How can a small protein hold a surface that is greasy in one place, charged in the next and polar at the edge? This is the problem posed by the target, the molecular chaperone GrpE from Catenibacillus scindens, a partner of the Hsp70 chaperone system. On the target's helices, L113, M117 and F130 offer nonpolar surface, R109 brings a positive charge, and Q105 and N116 ask for polar partners. Beside them runs a loop that includes S123, I126 and P127.

Target sequence: MFFKKSKRPSSQSNMLSDEIHQLHIKQEDCIQRIARMQEKLDSAISQQNMNKKIQEDLCGQLNENTRELRQHHMALEDFLDTVEEQCQCHEKISSLQSDNQALLQSCLRYYTLLWNMENSASSPSIPDSFIAQLRTFHEQMEPVLQKCGIQIIDQTGISVDYTIHEVTAVSDTGDAALDRKVAQILTPGFIYKGNIHKKARVLAFRLAAKETEMPSGHSIEKKGDSFNV

The binder is a minibinder that meets this site mostly with the strands of a sheet. On it, F47 and W70 supply aromatic surface, E53 pairs with R109, and K38 hydrogen-bonds along the target's loop.

Starting binder sequence: MDDFEKLLEFIRKNKDDVVKAIKEFNEAYKKNGVDSKKFSSGDYIVFIQRFEEDDEIFYMILIYDKSGSWYLFEISDEEFKELLKLI

In silico complex, binder last:
Amino acid sequence: MFFKKSKRPSSQSNMLSDEIHQLHIKQEDCIQRIARMQEKLDSAISQQNMNKKIQEDLCGQLNENTRELRQHHMALEDFLDTVEEQCQCHEKISSLQSDNQALLQSCLRYYTLLWNMENSASSPSIPDSFIAQLRTFHEQMEPVLQKCGIQIIDQTGISVDYTIHEVTAVSDTGDAALDRKVAQILTPGFIYKGNIHKKARVLAFRLAAKETEMPSGHSIEKKGDSFNV
Amino acid sequence: MDDFEKLLEFIRKNKDDVVKAIKEFNEAYKKNGVDSKKFSSGDYIVFIQRFEEDDEIFYMILIYDKSGSWYLFEISDEEFKELLKLI
């Protein structure tokens, strides 16, 4: 049987009760702070997960855009290659056309030289055999030029056509049927594949009104300039 | 050597007949607008052709030596005018 001592004065017991109450208040405040920190952490984790999903979606969009840009770049390269090939072909065609024009002009100069040697005004004593040789060369060249698509304008006695003839002078005539007809070819003209390359230079007939006697009762009325040059 | 210098060298070898033909051609051109003419003089047949193409004027001078040689000279309008001063 042992002695029980009261170990607590009433004022000391009251101080201990107050200290225990303040510790419970502080403990409850700490519990609430921990709960608030947990809520903030959960919110921060949720936000981090949302940001990660947004980043993954953006990376997917960038990869798709990169793939589309590569496809457009490949299509552009193919288009540019096609344009370059067409430009190179155009340059080759242009160069060949320029070369063909130079050859055509050279061939037609020498043809004109031969034609004029045969048909030009002569001094006395030029041998007939020399002219016959020139005529033979001229006649051999004509079918070759025609096969190349060259039409020669060298006909006399036809009506003057200002699309193919250049009238440089006139020759007076008393015959009304010859008026405005080609009297002489001075230089041959050429049509290349349907286009005028060079007009023929010609003398044209002109009806001489002063040299033509008008019979009584025959009036020749011509519209516009009735007497051509 | 270009054709003008060759023509001058050819003429210097006492080719008076060729010189005469060139002068007669120029007179025929001035008087009558003749673009081409044939000449026979001495040992030569001379043919002269004036061309006018795309605002360019030039001359072809063909000389046939009756022994069988052909000579062809192409000269500009400026060279033809100079040729006339020298002969």

Every structure and every binding effect described here is inferred by computation; none has been observed in an experiment. Each trial makes its changes to the incumbent, the best design so far, which at first is the starting binder.

## Trial 1: positions 58 and 62

What happens when one aromatic ring leaves the sheet and another arrives? The changes are F to S at position 58 and L to F at position 62, both on strand 3. In the incumbent, F58 packs on the target's R109 and L62 on its M117.

The variant scores level with the incumbent, which stays. S58 now hydrogen-bonds to R109, while F62 reaches both M117 and F130. The pose shifts, and K38 loses some of its hydrogen bonding. Perhaps the new aromatic contact offsets those losses, but the pair cannot be separated.

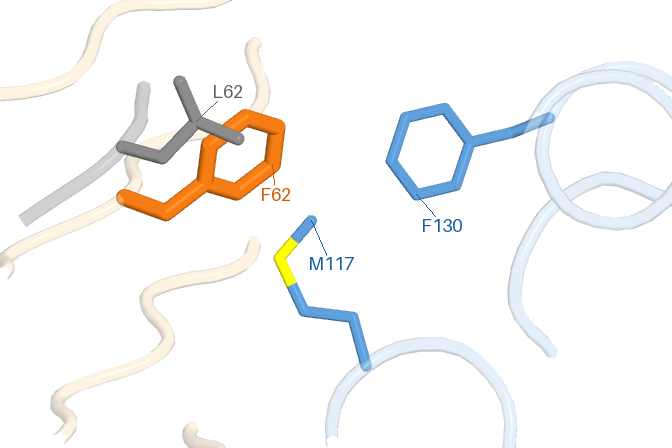
L62F in close-up, with the old side chain gray, the new one orange and the target's M117 and F130 blue. Only one of the repeated predictions is pictured each time, with dashes for its possible hydrogen bonds; some don't hold up in repeat predictions, and the text doesn't count them.

## Trial 2: positions 40 and 53

Does a carboxylate beside an arginine matter if a greasy side chain could take its place? The changes are S to N at position 40, in a loop, and E to L at position 53, on strand 2. S40 packs on the target's I126. E53 forms a salt bridge with R109 and a hydrogen bond with Q105.

The variant scores below the incumbent and is predicted to impair binding, so it is dropped. The model finds no reliable arrangement for it, and its new contacts cannot be read. One plausible cost is charge: leucine cannot form a salt bridge with R109. The share owed to N40 is unknown.

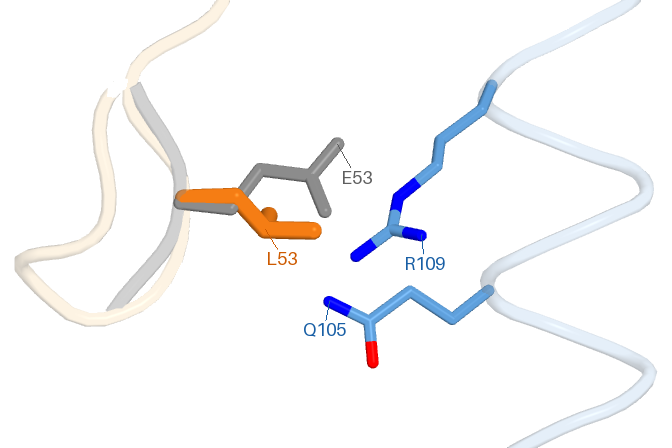
E53L near the target's Q105 and R109, with the variant laid onto the earlier design's pose.

## Trial 3: positions 34 and 62

Can a single methyl group, added here and removed there, make a difference? The changes are V to I at position 34, in a loop, and L to V at position 62. V34 has no steady contact with the target; L62 packs on M117.

The variant scores far above the incumbent and is predicted to improve binding strongly. It becomes the new incumbent, carrying I34 and V62. Yet I34 still has no steady contact, and V62 still packs on M117. The gains appear elsewhere: S40's backbone hydrogen-bonds to S123, I45 reaches P127 and F51 reaches L113. A slightly different fit of the whole sheet may be responsible, but the contacts do not show which change brings it about.

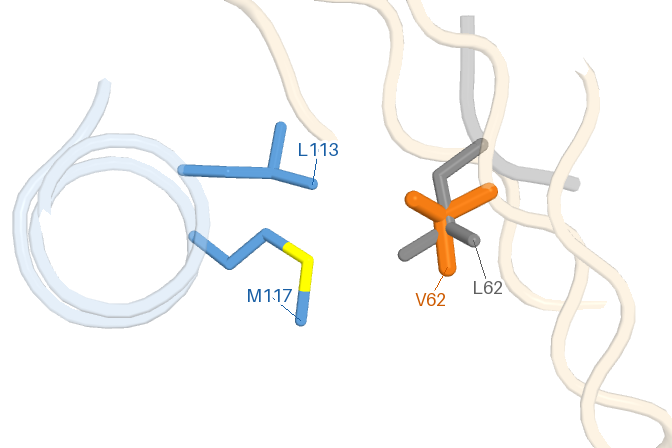
L62V beside the target's L113 and M117.

## Trial 4: positions 36 and 47

Is any greasy side chain good enough at the middle of the sheet? The changes are S to Q at position 36, on strand 1, and F to L at position 47, on strand 2. S36 only grazes N116, S120 and A121, whereas F47 packs on L113, N116 and M117.

The answer comes back far below the incumbent, which remains in place. No dependable pose emerges, so the new contacts stay unknown. Leucine is smaller than phenylalanine and has no ring, which may leave L113 and M117 less well covered. Q36 may also share the blame.

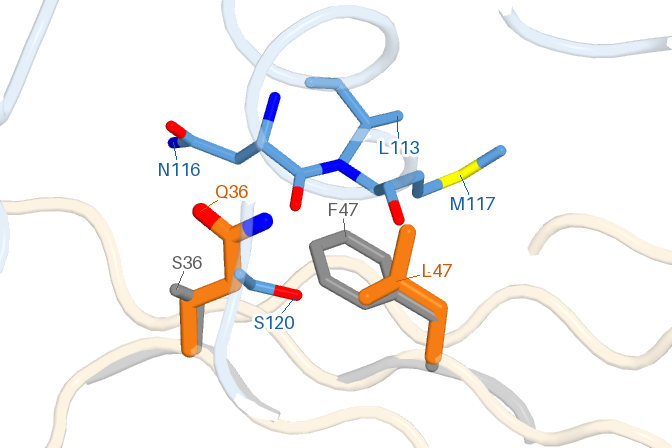
F47L and S36Q near the target's L113, N116, M117 and S120, with the variant laid onto the earlier design's pose.

## Trial 5: positions 33 and 45

If aromatic surface is useful here, why not add more? The changes are G to L at position 33, in a loop, and I to W at position 45, on strand 2. G33 has no steady contact, and I45 packs on the target's P127 and F130.

The variant scores below the incumbent, with binding predicted to be impaired, and goes no further. W45 now packs on I126 and P127 but no longer on F130, while L33 makes only slight contact with T168 and R201. K38 also loses hydrogen bonds to S120 and S122. Tryptophan's bulk may disturb its surroundings, though L33 could contribute.

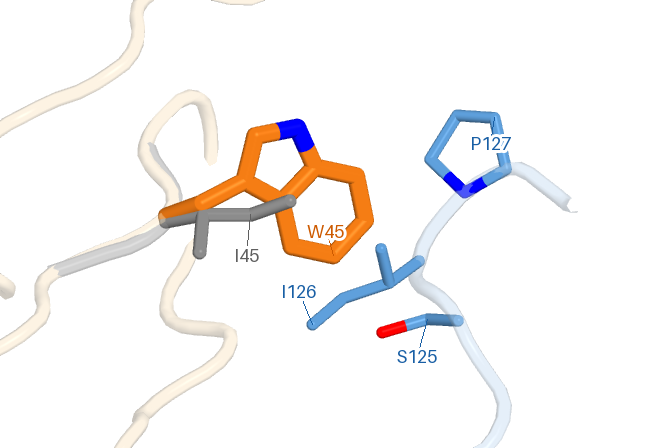
I45W near the target's S125, I126 and P127, with the old binder laid onto the new pose.

## Trial 6: positions 50 and 52

What about side chains that touch nothing? The changes are R to H at position 50 and E to Y at position 52, both on strand 2. Neither R50 nor E52 has a steady contact with the target.

The score hardly moves, and the incumbent stays. H50 and Y52 make no steady contact either. W70 loses its packing on M117, without visible harm to the score. The simplest inference is that side chains away from the interface have little direct influence on it.

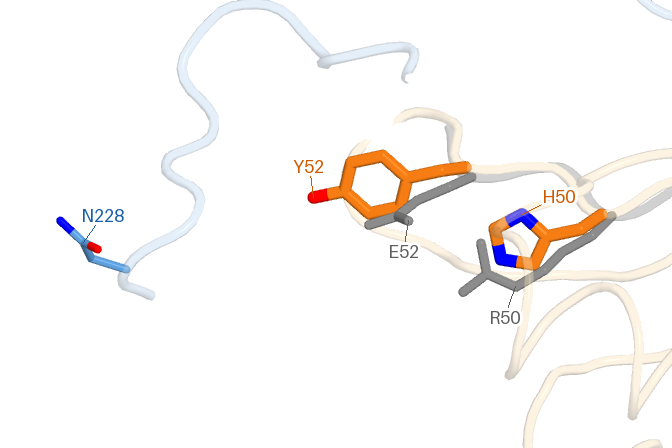
R50H and E52Y, with the target's N228 drawn nearby.

## Trial 7: positions 70 and 72

Can a smaller ring stand in for a larger one? The changes are W to F at position 70 and L to Q at position 72, both on strand 4. W70 packs on the target's M117 and F130, and L72 on Y110.

Here the design falls far below the incumbent, and binding is predicted to be strongly impaired. The incumbent stands. F70 has no steady contact left, while Q72 swaps packing on Y110 for a hydrogen bond to it. The lost aromatic contact at position 70 is the likelier cost, since phenylalanine is smaller than tryptophan, but the trial does not isolate it.

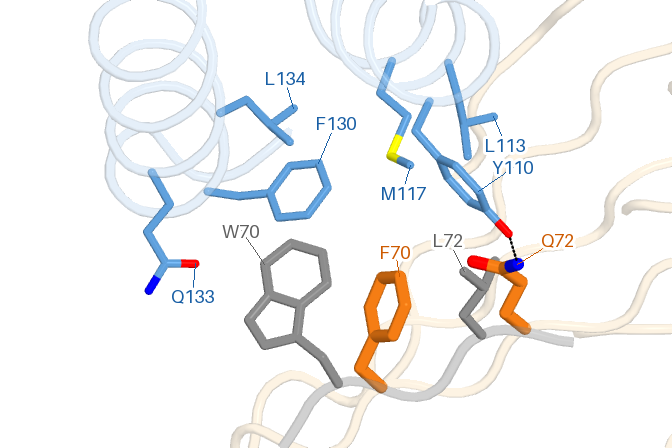
W70F and L72Q among the target's Y110, L113, M117, F130, Q133 and L134.

## Trial 8: positions 49 and 53

Could strand 2 do without its polar side chains? The changes are Q to L at position 49 and E to P at position 53. Q49 packs on L113 and N116 and hydrogen-bonds to N116; E53 hydrogen-bonds to Q105 and forms a salt bridge with R109.

The result is far below the incumbent, which is kept. The model does not settle on a trustworthy pose, so nothing can be said of new contacts. Neither replacement side chain can supply the hydrogen bonds or the charge of the old one. Proline can also disrupt a strand, so the loss may not be purely one of contacts.

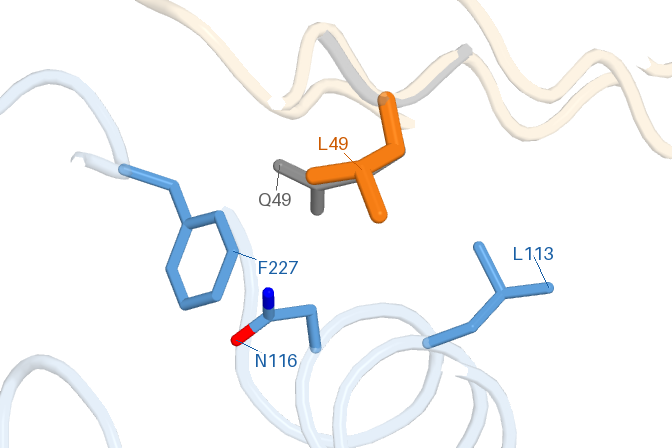
Q49L near the target's L113, N116 and F227, with the variant laid onto the earlier design's pose.

## Trial 9: positions 50 and 51

Would a second acid near R109 help? The changes are R to L at position 50 and F to E at position 51, both on strand 2. R50 has no steady contact; F51 packs on R109 and L113.

Nothing much changes in the score, and the incumbent holds its place. L50 remains without steady contact. E51 forms a salt bridge with R109, as does E74, but E53 loses its own. The charge pairing seems to be redistributed rather than simply added, which may explain the level result.

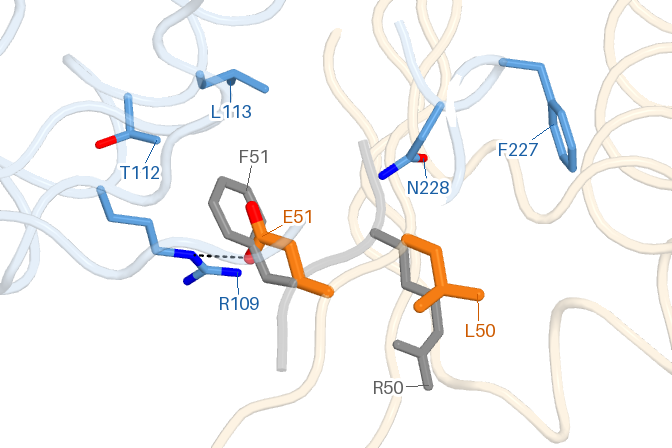
F51E and R50L near the target's R109, T112, L113, F227 and N228.

## Trial 10: positions 38 and 40

Is a web of hydrogen bonds worth more than a greasy contact? The changes are K to M at position 38, on strand 1, and S to P at position 40. K38 hydrogen-bonds to several target residues from M117 to S123 and packs on S122, I126 and I131. S40 packs on S125 and I126, and its backbone hydrogen-bonds to S123.

The variant scores above the incumbent, and binding is predicted to improve. It becomes the new incumbent, with M38 and P40 carried forward. M38 packs on M117, S120, A121 and F130; P40 packs on S123 and I126. Nonpolar methionine probably suits M117 and F130 better than charged lysine does, though P40 may deserve part of the credit.

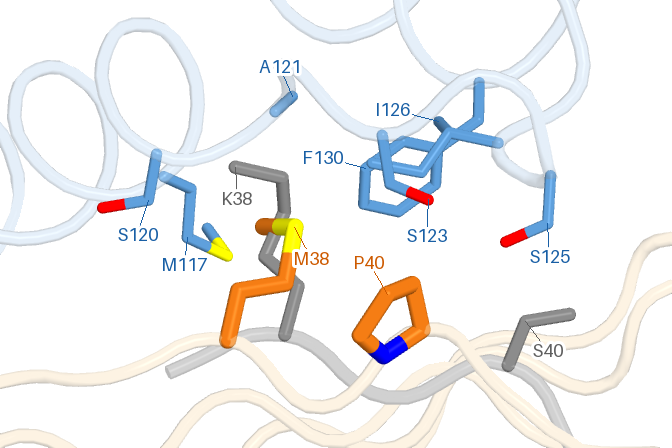
K38M and S40P along the target's M117, S120, A121, S123, S125, I126 and F130.

## Trial 11: positions 45 and 47

What if strand 2 trades one greasy shape for another, twice? The changes are I to L at position 45 and F to W at position 47. I45 packs on the target's I126 and F130; F47 packs on L113, N116, M117 and S120.

The two designs score about level, so the incumbent is retained. L45 keeps both contacts. W47 keeps all but L113, which F51 now covers. Both positions stay nonpolar, and position 47 stays aromatic, which probably explains why so little is lost.

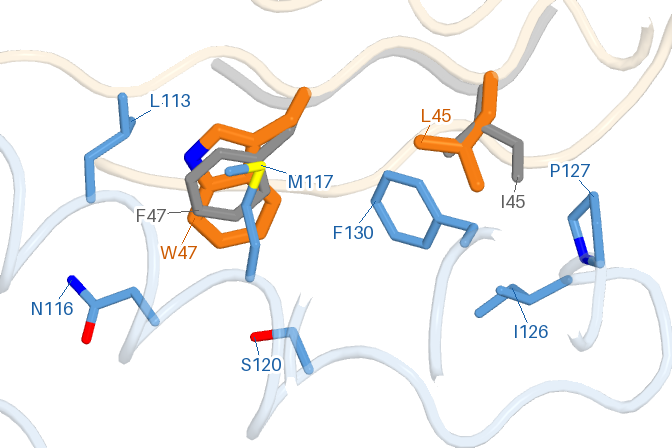
F47W and I45L near the target's L113, N116, M117, S120, I126, P127 and F130.

## Trial 12: positions 72 and 74

Does a positive charge spoil the edge near R109? The changes are L to M at position 72 and E to K at position 74, both on strand 4. L72 makes light contact with Y110 and L113, and E74 with Y110.

Again the score is about the same, and the incumbent stays. M72 packs more firmly on Y110 and L113, while K74 sits near R109 with a like charge. The better packing may compensate for the repulsion, but that remains a guess.

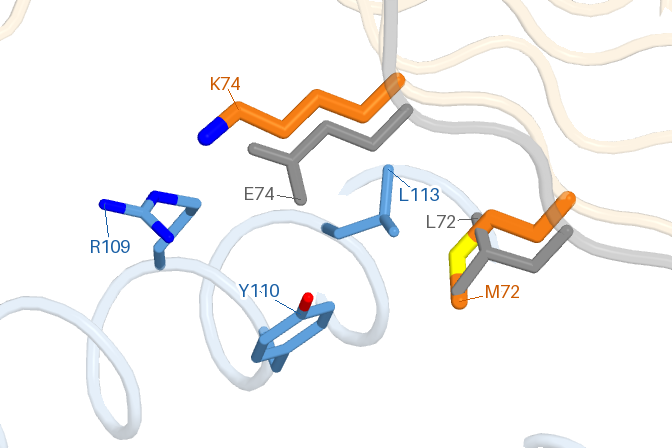
L72M and E74K beside the target's R109, Y110 and L113.

## Trial 13: positions 47 and 70

Can leucine replace both large aromatics at once? The changes are F to L at position 47 and W to L at position 70. F47 packs on L113, N116, M117 and S120. W70 packs on F130 and L134 and hydrogen-bonds to Q133.

The design drops far below the incumbent, with a strong predicted loss of binding, and is set aside. L47 still packs on L113, N116 and M117, but L70 has no steady contact. Leucine is too small to replace all of tryptophan's surface and cannot make its hydrogen bond, so position 70 looks the more costly. That is still an inference from a paired change.

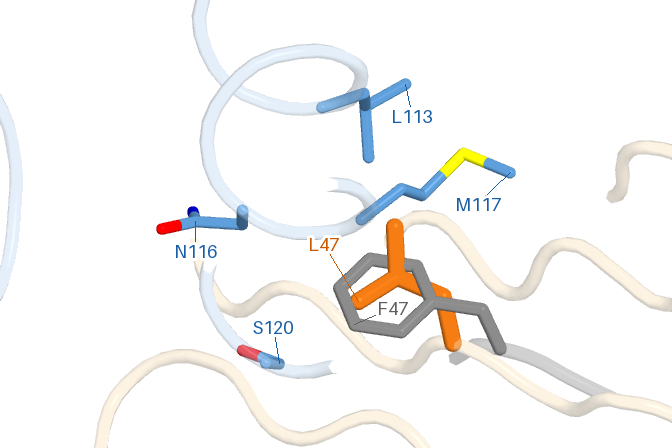
F47L near the target's L113, N116, M117 and S120.

## Trial 14: positions 62 and 74

How does the nonpolar patch receive a charge? The changes are V to D at position 62 and E to D at position 74. V62 packs on the target's L113 and M117; E74 brushes Y110.

The variant scores far below the incumbent, which survives. Its pose is too uncertain for new contacts to be read. Aspartate's charge is a poor match for L113 and M117, a likely reason for the loss. D74 keeps the charge of E74 but is shorter, and its effect is not isolated.

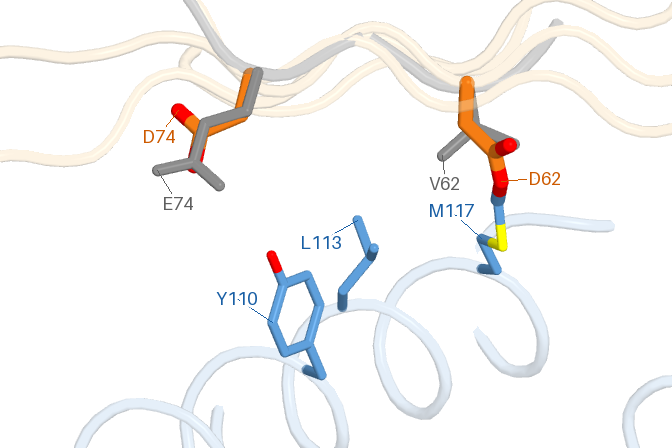
V62D and E74D near the target's Y110, L113 and M117.

## Trial 15: positions 38 and 70

Are methionine and leucine interchangeable? The changes are M to L at position 38 and W to H at position 70. M38 packs on M117, S120, A121 and F130; W70 packs on F130 and L134 and hydrogen-bonds to Q133.

This one lands far below the incumbent, which keeps its place. L38 gains I126 but loses M117, while H70 only grazes Q133. Histidine is smaller and more polar than tryptophan, so lost contact at position 70 is a probable cause. L38 may add to it.

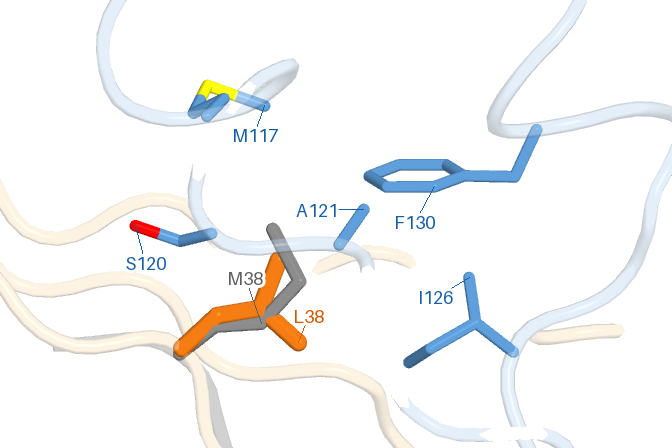
M38L near the target's M117, S120, A121, I126 and F130.

## Trial 16: positions 36 and 66

Can small polar adjustments strengthen the rim? The changes are S to D at position 36 and K to R at position 66, in a loop. S36 makes slight contact with N116, and K66 with S125.

The score stays about where it was, as does the incumbent. D36 packs on N116, and R66 hydrogen-bonds to the backbone of S125. F51, however, loses its packing on T112. Extra polar contact at the rim may simply add little here.

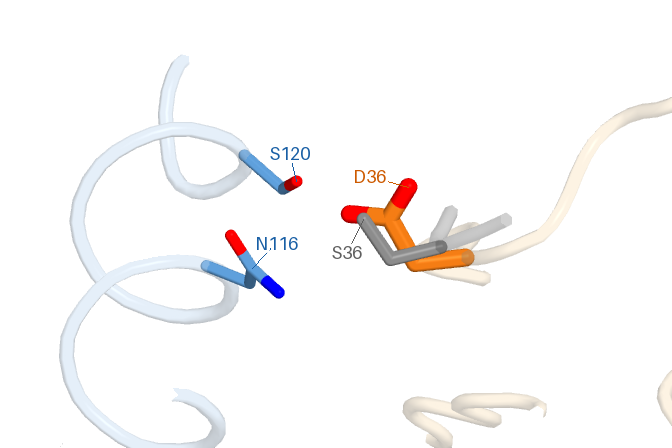
S36D near the target's N116 and S120.

## Trial 17: positions 38 and 60

Does position 38 welcome a positive charge again? The changes are M to R at position 38 and M to Y at position 60, on strand 3. M38 packs on M117, S120, A121 and F130; M60 packs on R109, Y110 and L113.

The variant falls far below the incumbent and is not adopted. R38 hydrogen-bonds to the backbone of S120 and packs on S120, A121 and I126, but loses M117 and F130. Y60 keeps its old contacts. A charged side chain probably suits the nonpolar patch poorly, though Y60 cannot be cleared.

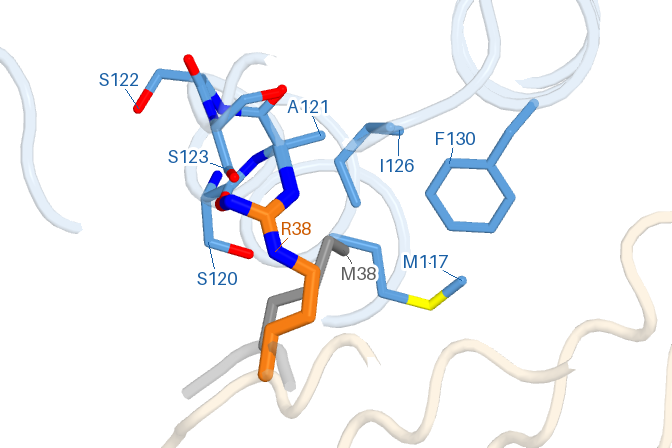
M38R near the target's M117, S120, A121, S122, S123, I126 and F130.

## Trial 18: positions 36 and 58

What if the rim gains a ring while strand 3 gives one up? The changes are S to H at position 36 and F to I at position 58. S36 barely meets N116, and F58 packs on R109.

The variant scores above the incumbent, is predicted to improve binding, and takes over as the incumbent. H36 packs on N116, and I58 still packs on R109, even though E53 loses its contacts with Q105. Histidine is larger than serine and may cover N116 better, but D36 also packed there without a gain. The contacts therefore do not fully explain the result.

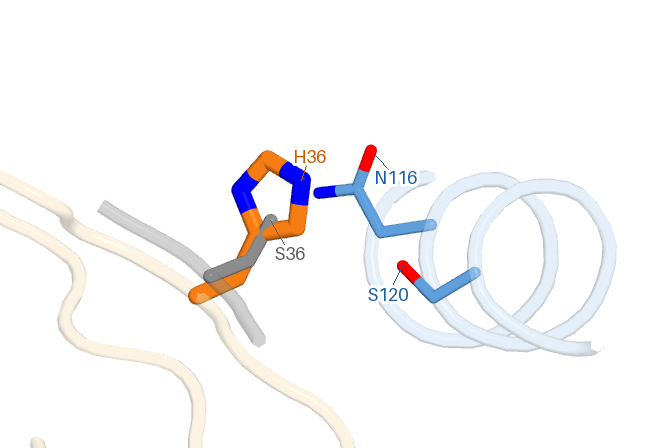
S36H near the target's N116 and S120.

The overall best is this last design, which carries I34, H36, M38, P40, I58 and V62. It scores far above the starting binder.

Final binder sequence: MDDFEKLLEFIRKNKDDVVKAIKEFNEAYKKNGIDHKMFPSGDYIVFIQRFEEDDEIIYMIVIYDKSGSWYLFEISDEEFKELLKLI

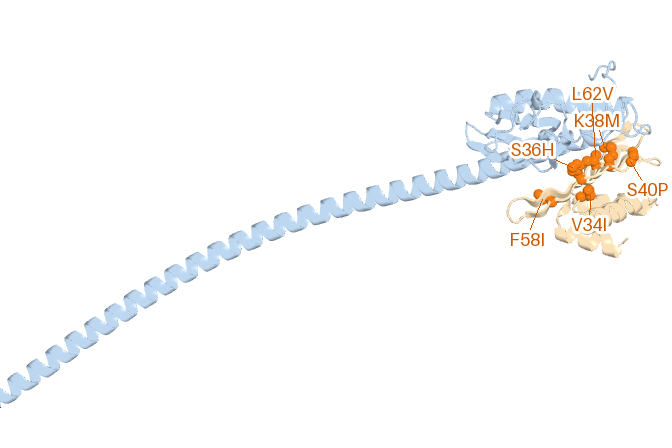
The whole final complex, with the target pale blue, the binder pale orange and the side chains that differ from the start shown as orange spheres.

## What this target wants from a binder

Where, then, should a designer spend the most care? The predictions favor a nonpolar, partly aromatic center. Position 70 gives the most consistent signal: tryptophan packs on F130 and L134 and bonds to Q133, and designs with phenylalanine, leucine or histidine there all score far lower, though each carries a second change. Position 47 favors a large aromatic. Tryptophan is tolerated, while leucine appears only in designs that fall far behind.

Around that center, position 38 favors methionine over lysine, leucine or arginine, and position 62 favors a nonpolar side chain, with valine in the best design. Isoleucine or leucine serves at position 45; tryptophan is a risk. All these readings come from paired changes.

R109 calls for an acid, and E53 is the one to keep, since designs with leucine or proline there score lower. Q49 is worth keeping for N116, though its one replacement came alongside proline at position 53. Position 58 is more forgiving: isoleucine is in the best design, and serine costs nothing visible.

At the rim, histidine at position 36 and proline at position 40 belong to designs that improve, but neither is proven alone. Positions 50 and 52 make no steady contact and tolerate change.

What should be avoided? The predictions warn against shrinking W70, putting a charge against L113 and M117, and removing the acid that faces R109.